# Minibinder design against [Ribosomal protein bS18]-alanine N-acetyltransferase

Target sequence: MRKEDLPDVLVIESLSFAEPWTDEMFVHELDSERFAASLVARADQGTGERIVGFLCAWIFSGELHINNLAVHPRYRGRGVASQLMDAILTCAYAKHVTVGYLEVRASNEAAAALYQSYGFQPIGRRRNYYEHPREDAIVMRRQPF

Starting binder: RRRLLGLQVVESTADRIRIELYERDGGERRRRRYTFSSEEAAREFFIEARHEFLRQRNAQAAV

In silico complex, binder last:
Amino acid sequence: MRKEDLPDVLVIESLSFAEPWTDEMFVHELDSERFAASLVARADQGTGERIVGFLCAWIFSGELHINNLAVHPRYRGRGVASQLMDAILTCAYAKHVTVGYLEVRASNEAAAALYQSYGFQPIGRRRNYYEHPREDAIVMRRQPF
Amino acid sequence: RRRLLGLQVVESTADRIRIELYERDGGERRRRRYTFSSEEAAREFFIEARHEFLRQRNAQAAV
């Protein structure tokens, strides 16, 4: 992900979430080179190449933390999220990660199923972690890596 | 209210780890530095900062 990608990333973010990350937050992610990994997925469709999904993660102290994963609504259910997951896990292996963590809305069955297909398992809940609507998070872990 | 915008690891040696937090508090931008004597102490702080960061953003997957 580069600063030039942010307009397209922000569109996907705004279409996907009720309380989107700000452009300033994405700029901080790109400036955090020591631990942040920010990926985009591109599709080559009729009007040229476009960004159709993104993933933001932190890698610190042998741990992968997936913070944001979104696919443009028109490209969902077509393997874009799987390609982003493949790429971040490859990055994590290269950085000697031994455990991965993430949170997902308790109601988000599609994302939970995707994460389980990548070896993440539910390990707990964070009560009222999300807002608008207020909802529990399911904490998921992948270990061994 | 305080909103965590991001963080950086600005120094990392065997016995010294420095983390900077970038915050917005009442329209003011602030940078706060924290120093740790071990990776384990820094790890605990990093995880707590991450939870604060994500709680304020409502990050979720949309796939």

All structures and binding outcomes here are computed, not measured.

## The binder's helix and the tail beyond it

The R50P + R57A variant is set against the starting binder, and its predicted binding is far inferior. Binder R50, in the helix, normally lies against target W58 and H65, hydrogen-bonds to N67 and the I66 backbone, and forms a salt bridge with E103. Binder R57, in the following loop, rests on target W21 and M25. The variant cannot be placed reliably on the target. Proline probably disturbs the helix as well as removing the arginine's contacts, but neither substitution is tested alone.

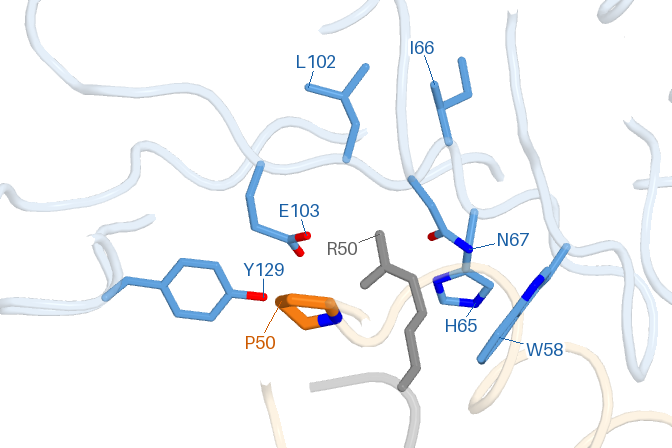
R50P laid onto the starting pose near target W58, H65, N67 and E103, with the old side chain gray, the new one orange and target residues blue. Each close-up shows one of several predicted models, with close polar atoms joined by dashes; the text goes by what most predictions agree on, which may be fewer bonds.

Flag on R57S + A61L: little predicted change in affinity. Serine gives up target M25 but hydrogen-bonds to W21. Leucine, in the binder's terminal strand, adds contact with target L69 and A111 while keeping N108 and Y115. Gains and losses may cancel, or both may be small. The starting design remains the running best.

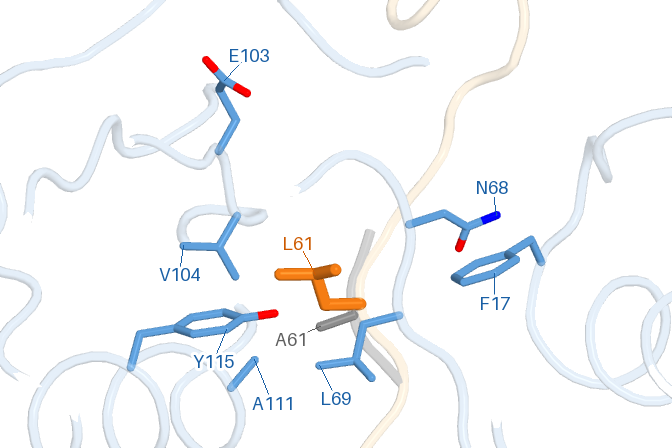
A61L among target L69, A111 and Y115.

Binding under N58G is predicted to improve. The loop asparagine hydrogen-bonds to target E19 and the E131 backbone, whereas glycine makes only glancing contact. Nearby, however, binder R57 gains a hydrogen bond to the target E19 backbone, and binder F53 reaches target M25. Glycine's flexibility may let these neighbours settle more favorably. This variant becomes the running best.

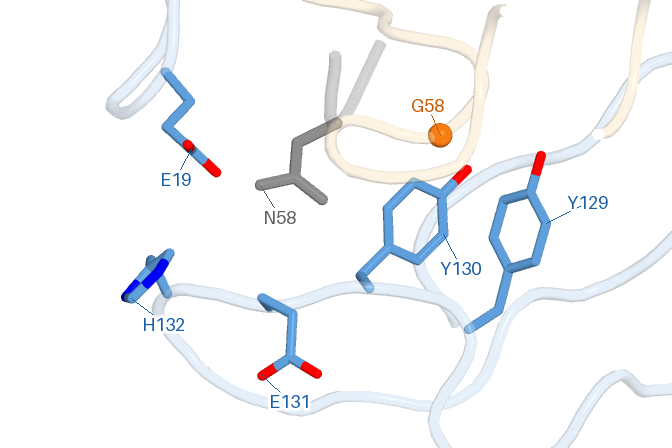
N58G beside target E19, Y129, Y130 and E131.

## Polar contacts across the interface

The thing to know about R29E is that it leaves the modelled interaction about the same. A salt bridge from the binder's third strand to target E24 gives way to neighbouring negative charges, while the glutamate finds a hydrogen bond to target H28. That bond may compensate, or the bridge may simply matter little. The substitution is not kept.

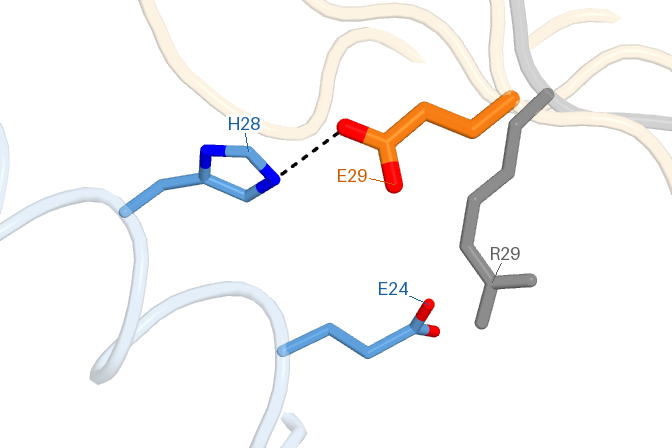
R29E with target E24 and H28.

For mutant R57H, predicted binding is diminished. The loop arginine hydrogen-bonds to the backbone of target E19 and P20 and lies along E19, W21 and M25; the shorter histidine retains only M25. Reach appears to matter, and arginine stays. The earlier tolerance of serine here comes in a different setting, alongside A61L and before N58G brings the arginine to target E19.

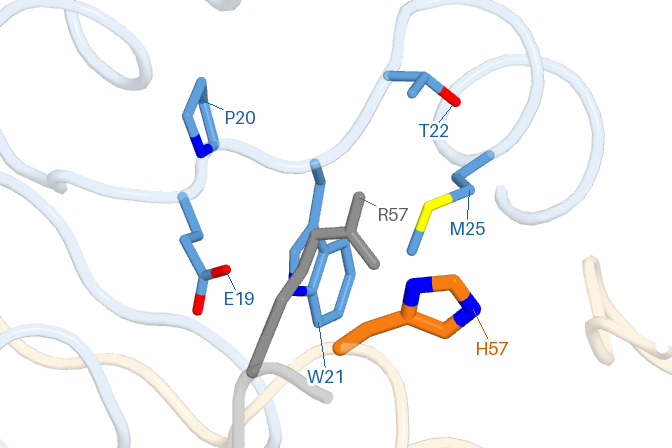
R57H near target E19, P20, W21 and M25.

Set against the running best, the E39R variant is indistinguishable in computed binding and is not adopted. The glutamate, early in the helix, hydrogen-bonds to target S61, which arginine only brushes. Since both the lost bond and the charge reversal are tolerated, this position seems to contribute little.

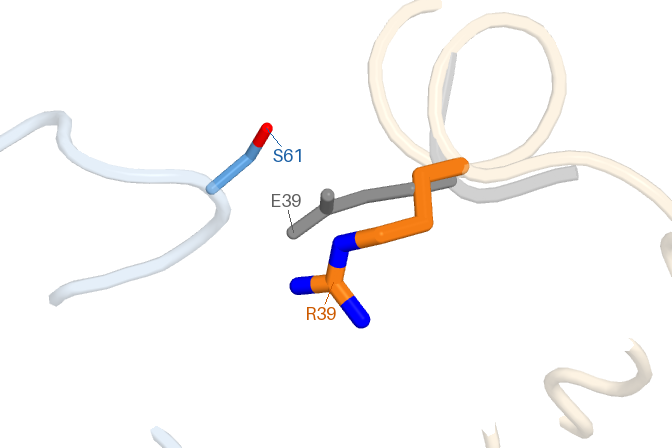
E39R next to target S61.

Flag on L5F + L54Q: a predicted affinity loss, so the pair is dropped. In the first strand, phenylalanine extends contact from target E24 to M25 and H28. In the helix, glutamine adds a hydrogen bond to the target N67 backbone and touches Y129. Elsewhere, binder Q8 loses its bond to the target D31 backbone, and binder R57 trades target E19 for E13. These shifts may outweigh the local gains, although the contacts give no clear explanation.

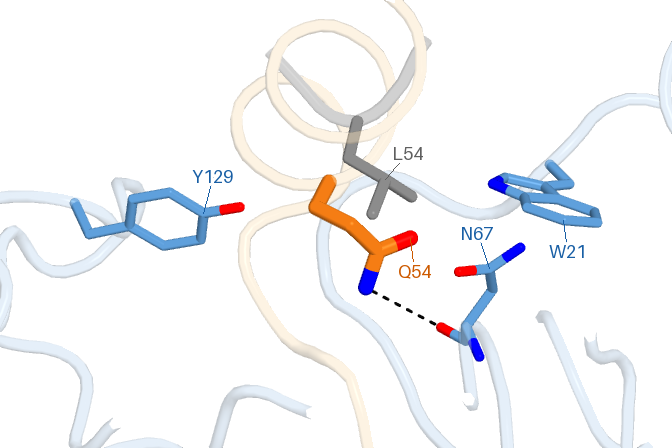
L54Q among target W21, N67 and Y129.

Binding under I47G + R50S is predicted to be severely impaired, and the running best stands. No dependable bound structure emerges. Binder I47 only grazes target E63, but glycine there may loosen the helix, and serine is too short to reproduce the network between binder R50 and target I66, N67 and E103. Together with the proline variant, this points to R50 as an anchor, though each case includes another substitution.

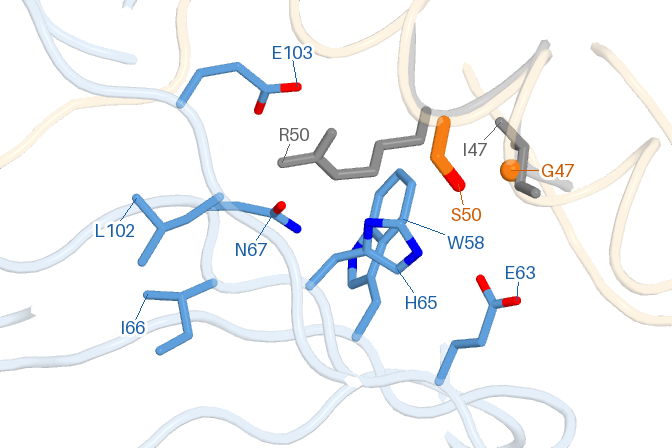
R50S and I47G with target W58, E63, H65, N67 and E103.

## The target's aromatic patch and its surroundings

V9L strengthens the predicted interaction with the target and joins the running best. Both side chains sit in the binder's first strand against target R34, F35 and F60. Leucine is a little larger and may fill this mostly hydrophobic patch more snugly. Binder I19 also comes into contact with target F35, and binder L5 with target H28.

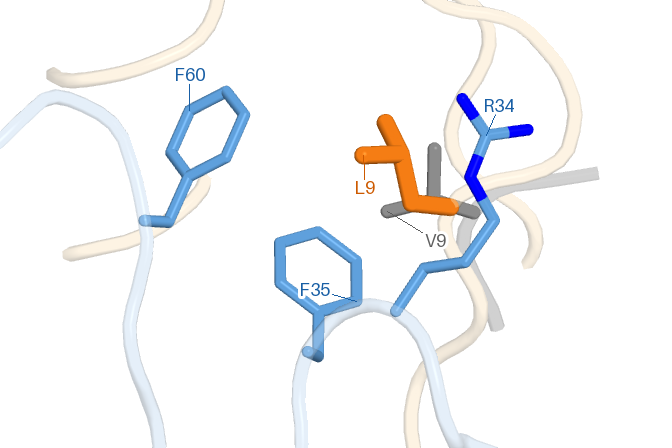
V9L against target R34, F35 and F60.

For mutant R43E + Q60F, computed binding is greatly diminished. Binder R43, in the helix, forms a salt bridge with target E63, and glutamate puts a like charge there instead. In the terminal strand, phenylalanine adds contact with target R105 but loses the glutamine's hydrogen bond to target E13 and its backbone pairing with N67. Either repulsion or poorer strand pairing could account for the drop, and neither substitution is kept.

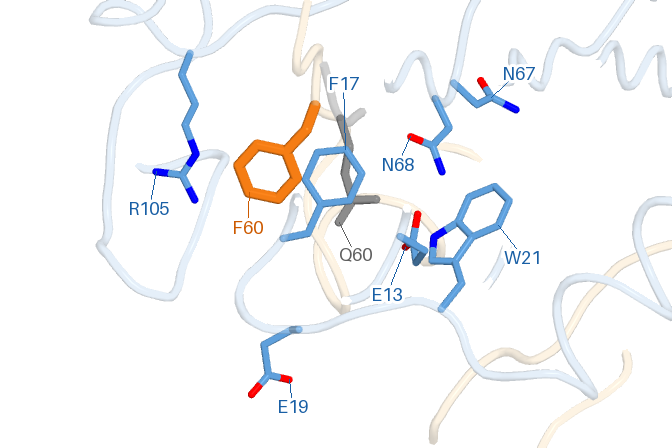
Q60F near target E13, F17, N67 and R105.

The L9S + Y22F variant is compared with the running best, and its modelled binding is far inferior. Small, polar serine scarcely reaches target R34 and F35 and loses F60. Phenylalanine, in the binder's second strand, meets target H28 just as tyrosine does. Lost hydrophobic contact at binder position 9 is therefore the likelier cause. The pair is discarded.

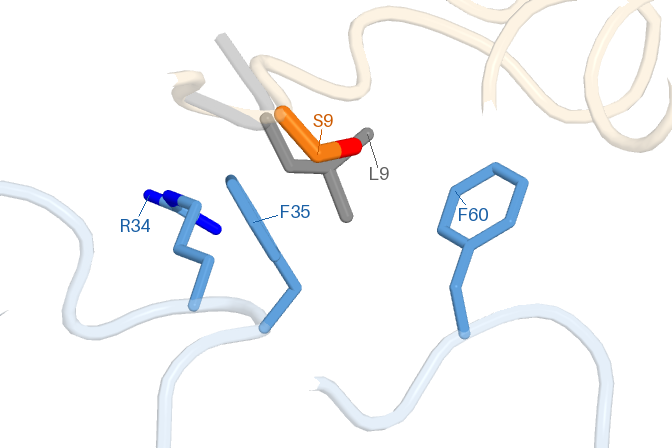
L9S with target R34, F35 and F60.

## The binder's loop, strands and helix flank

Flag on A59S: an expected loss of affinity. This loop alanine lies against target N67 and E103, and its backbone hydrogen-bonds to target Y129 and Y130. Serine gains a bond to the E103 backbone, but the one to Y129 disappears. Accommodating the hydroxyl may nudge a closely fitted loop out of place, and alanine is retained.

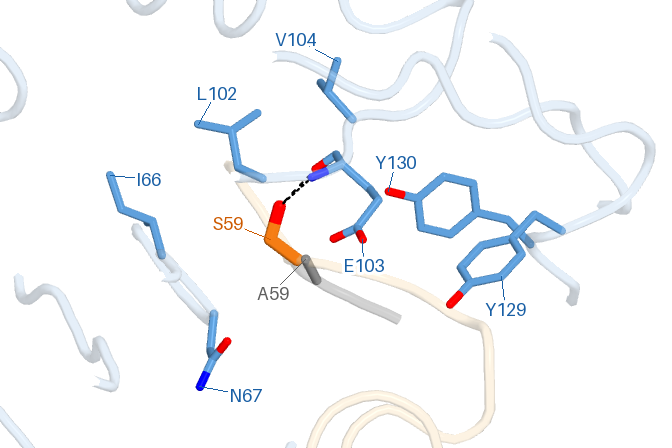
A59S among target N67, E103, Y129 and Y130.

Predicted binding under R29T is essentially preserved. Threonine loses the salt bridge to target E24 and hardly meets that residue. Taken with R29E, this suggests that the bridge is dispensable, perhaps because binder R24 can also pair with target E24. The running best is unchanged.

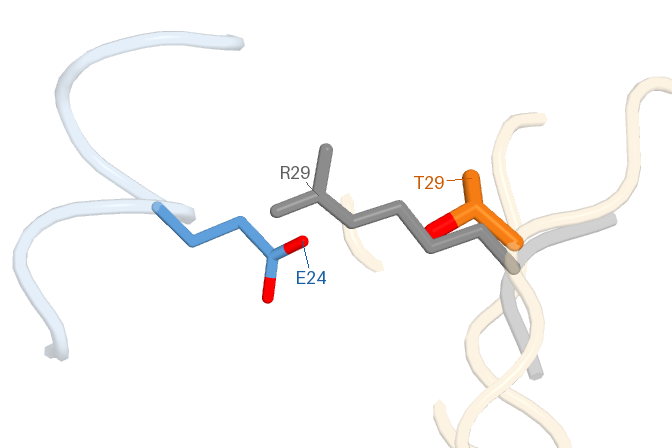
R29T beside target E24.

The thing to know about Q8L is that it weakens the computed interaction. The first-strand glutamine hydrogen-bonds to the backbone of target D31, while leucine cannot and only skims D31, S32 and F35. A polar contact seems to be lost with little hydrophobic burial in return, so glutamine stays.

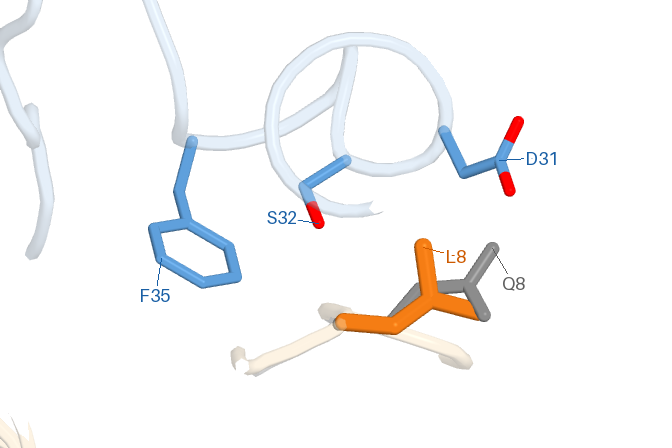
Q8L near target D31, S32 and F35.

For mutant F53I + A61M, predicted binding is sharply diminished, and the pair is set aside. Binder F53 spans target W21, M25 and W58 from the helix, whereas isoleucine reaches only W58. Methionine adds contact with target L69, A111 and L114. Because the earlier variant with leucine at binder position 61 is tolerated, loss of the aromatic ring is the stronger suspect, though crowding by methionine remains possible.

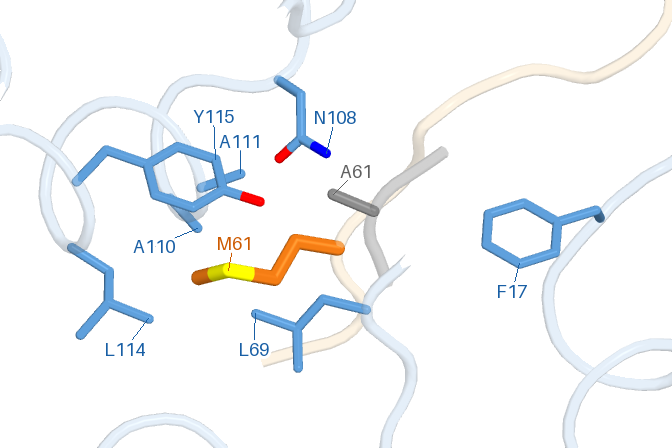
A61M among target L69, A111, L114 and Y115.

The Y22F + Q60G variant is set against the running best, and its predicted binding is superior, so both substitutions are carried forward. Binder position 22 keeps its contact with target H28. Glycine gives up the glutamine's contacts with target E13 and F17 but preserves backbone pairing with N67 and L69. Binder R57 now forms a salt bridge with target E13 and rests on F17, releasing the P20 backbone. Glycine plausibly clears room for the arginine, although its effect is not isolated from that of Y22F.

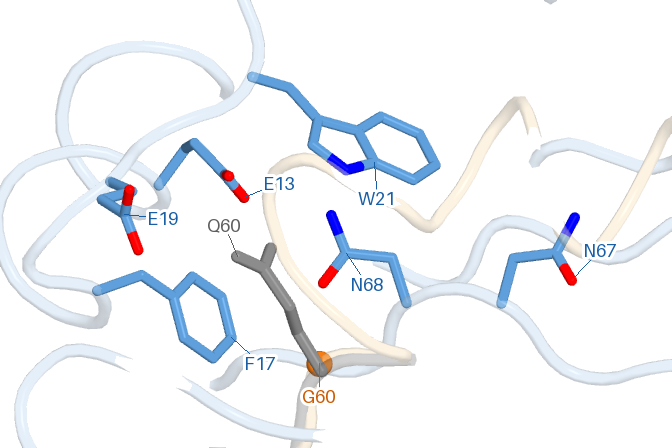
Q60G near target E13, F17 and N67.

Flag on I47V: no appreciable change in predicted affinity. Isoleucine and valine alike make only marginal contact with target E63, so shortening this helix side chain probably removes little from the interface. The running best keeps isoleucine.

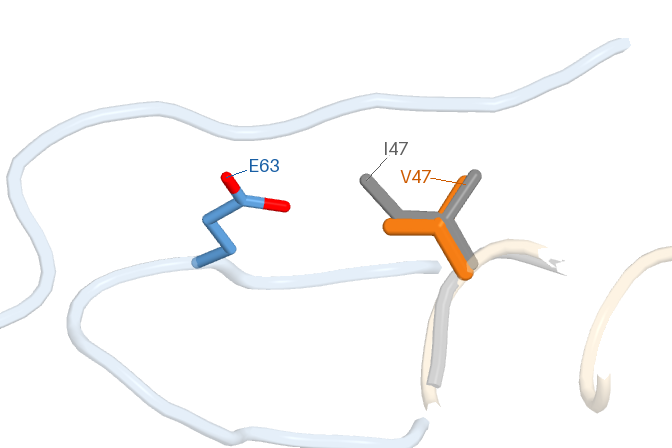
I47V next to target E63.

Binding under L9F + H51L is predicted to be strongly impaired, and the pair is rejected. Phenylalanine still meets target R34, F35 and F60, but binder L5, V10 and I19 lose their respective contacts with target H28, R34 and F35, as though the larger ring displaces the sheet. In the helix, leucine replaces the histidine's hydrogen bond to target R126 with nonpolar contact and gains a backbone bond to target Y129. Either substitution could contribute to the loss.

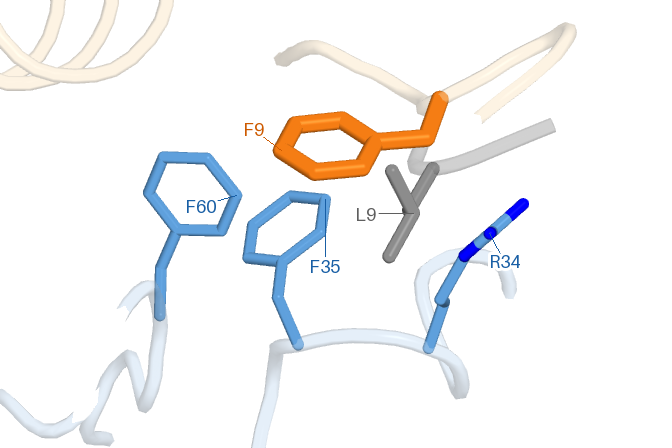
L9F against target R34, F35 and F60.

## The whole interface

The overall best design carries V9L + Y22F + N58G + Q60G. It is predicted to bind far better than the starting design, and its interface is modelled with confidence.

Final binder: RRRLLGLQLVESTADRIRIELFERDGGERRRRRYTFSSEEAAREFFIEARHEFLRQRGAGAAV

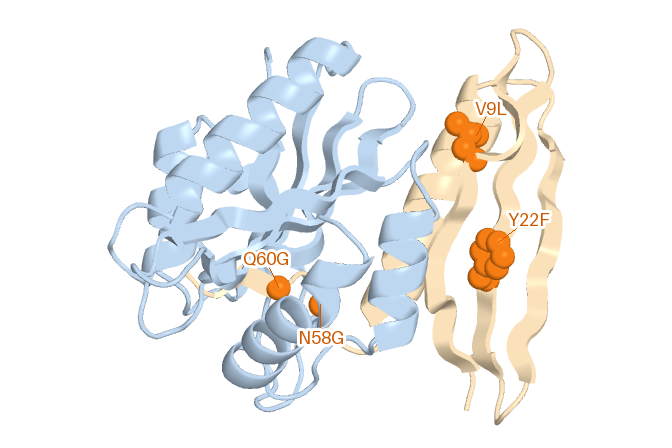
The whole final complex, with the target pale blue, the binder pale orange and the side chains that differ from the start as orange spheres.

The predictions favor a helix that combines charge pairing with aromatic contact. Binder R50 appears central, offering a long, positive hydrogen-bond donor to target I66, N67 and E103, while binder R43 complements target E63. Binder F46 and F53 both meet target W58, with F53 extending to target W21 and M25. Support for these positions comes from paired substitutions or, for F46, from the structure alone.

In the binder's first strand, the predictions favor a medium-sized hydrophobic residue at position 9, with leucine the best of those tried against target F35 and F60, and glutamine over leucine at position 8. In the tail, they favor arginine at 57 followed by the small residues G58, A59 and G60. This arrangement appears to let the arginine reach target E13 while the binder's backbone pairs with target N67, L69 and V71.

Binder positions 29, 39 and 47 tolerate the single substitutions tried, without predicted gain. The predictions argue against proline or glycine at the helix positions tested, a negative charge facing target E63, loss of the ring at binder position 53, a small polar or bulky aromatic residue at 9, and added bulk at 59 or 60. Extra contacts from a larger side chain are a poor guide here, and leaving room for a neighbour can be worth more in predicted binding.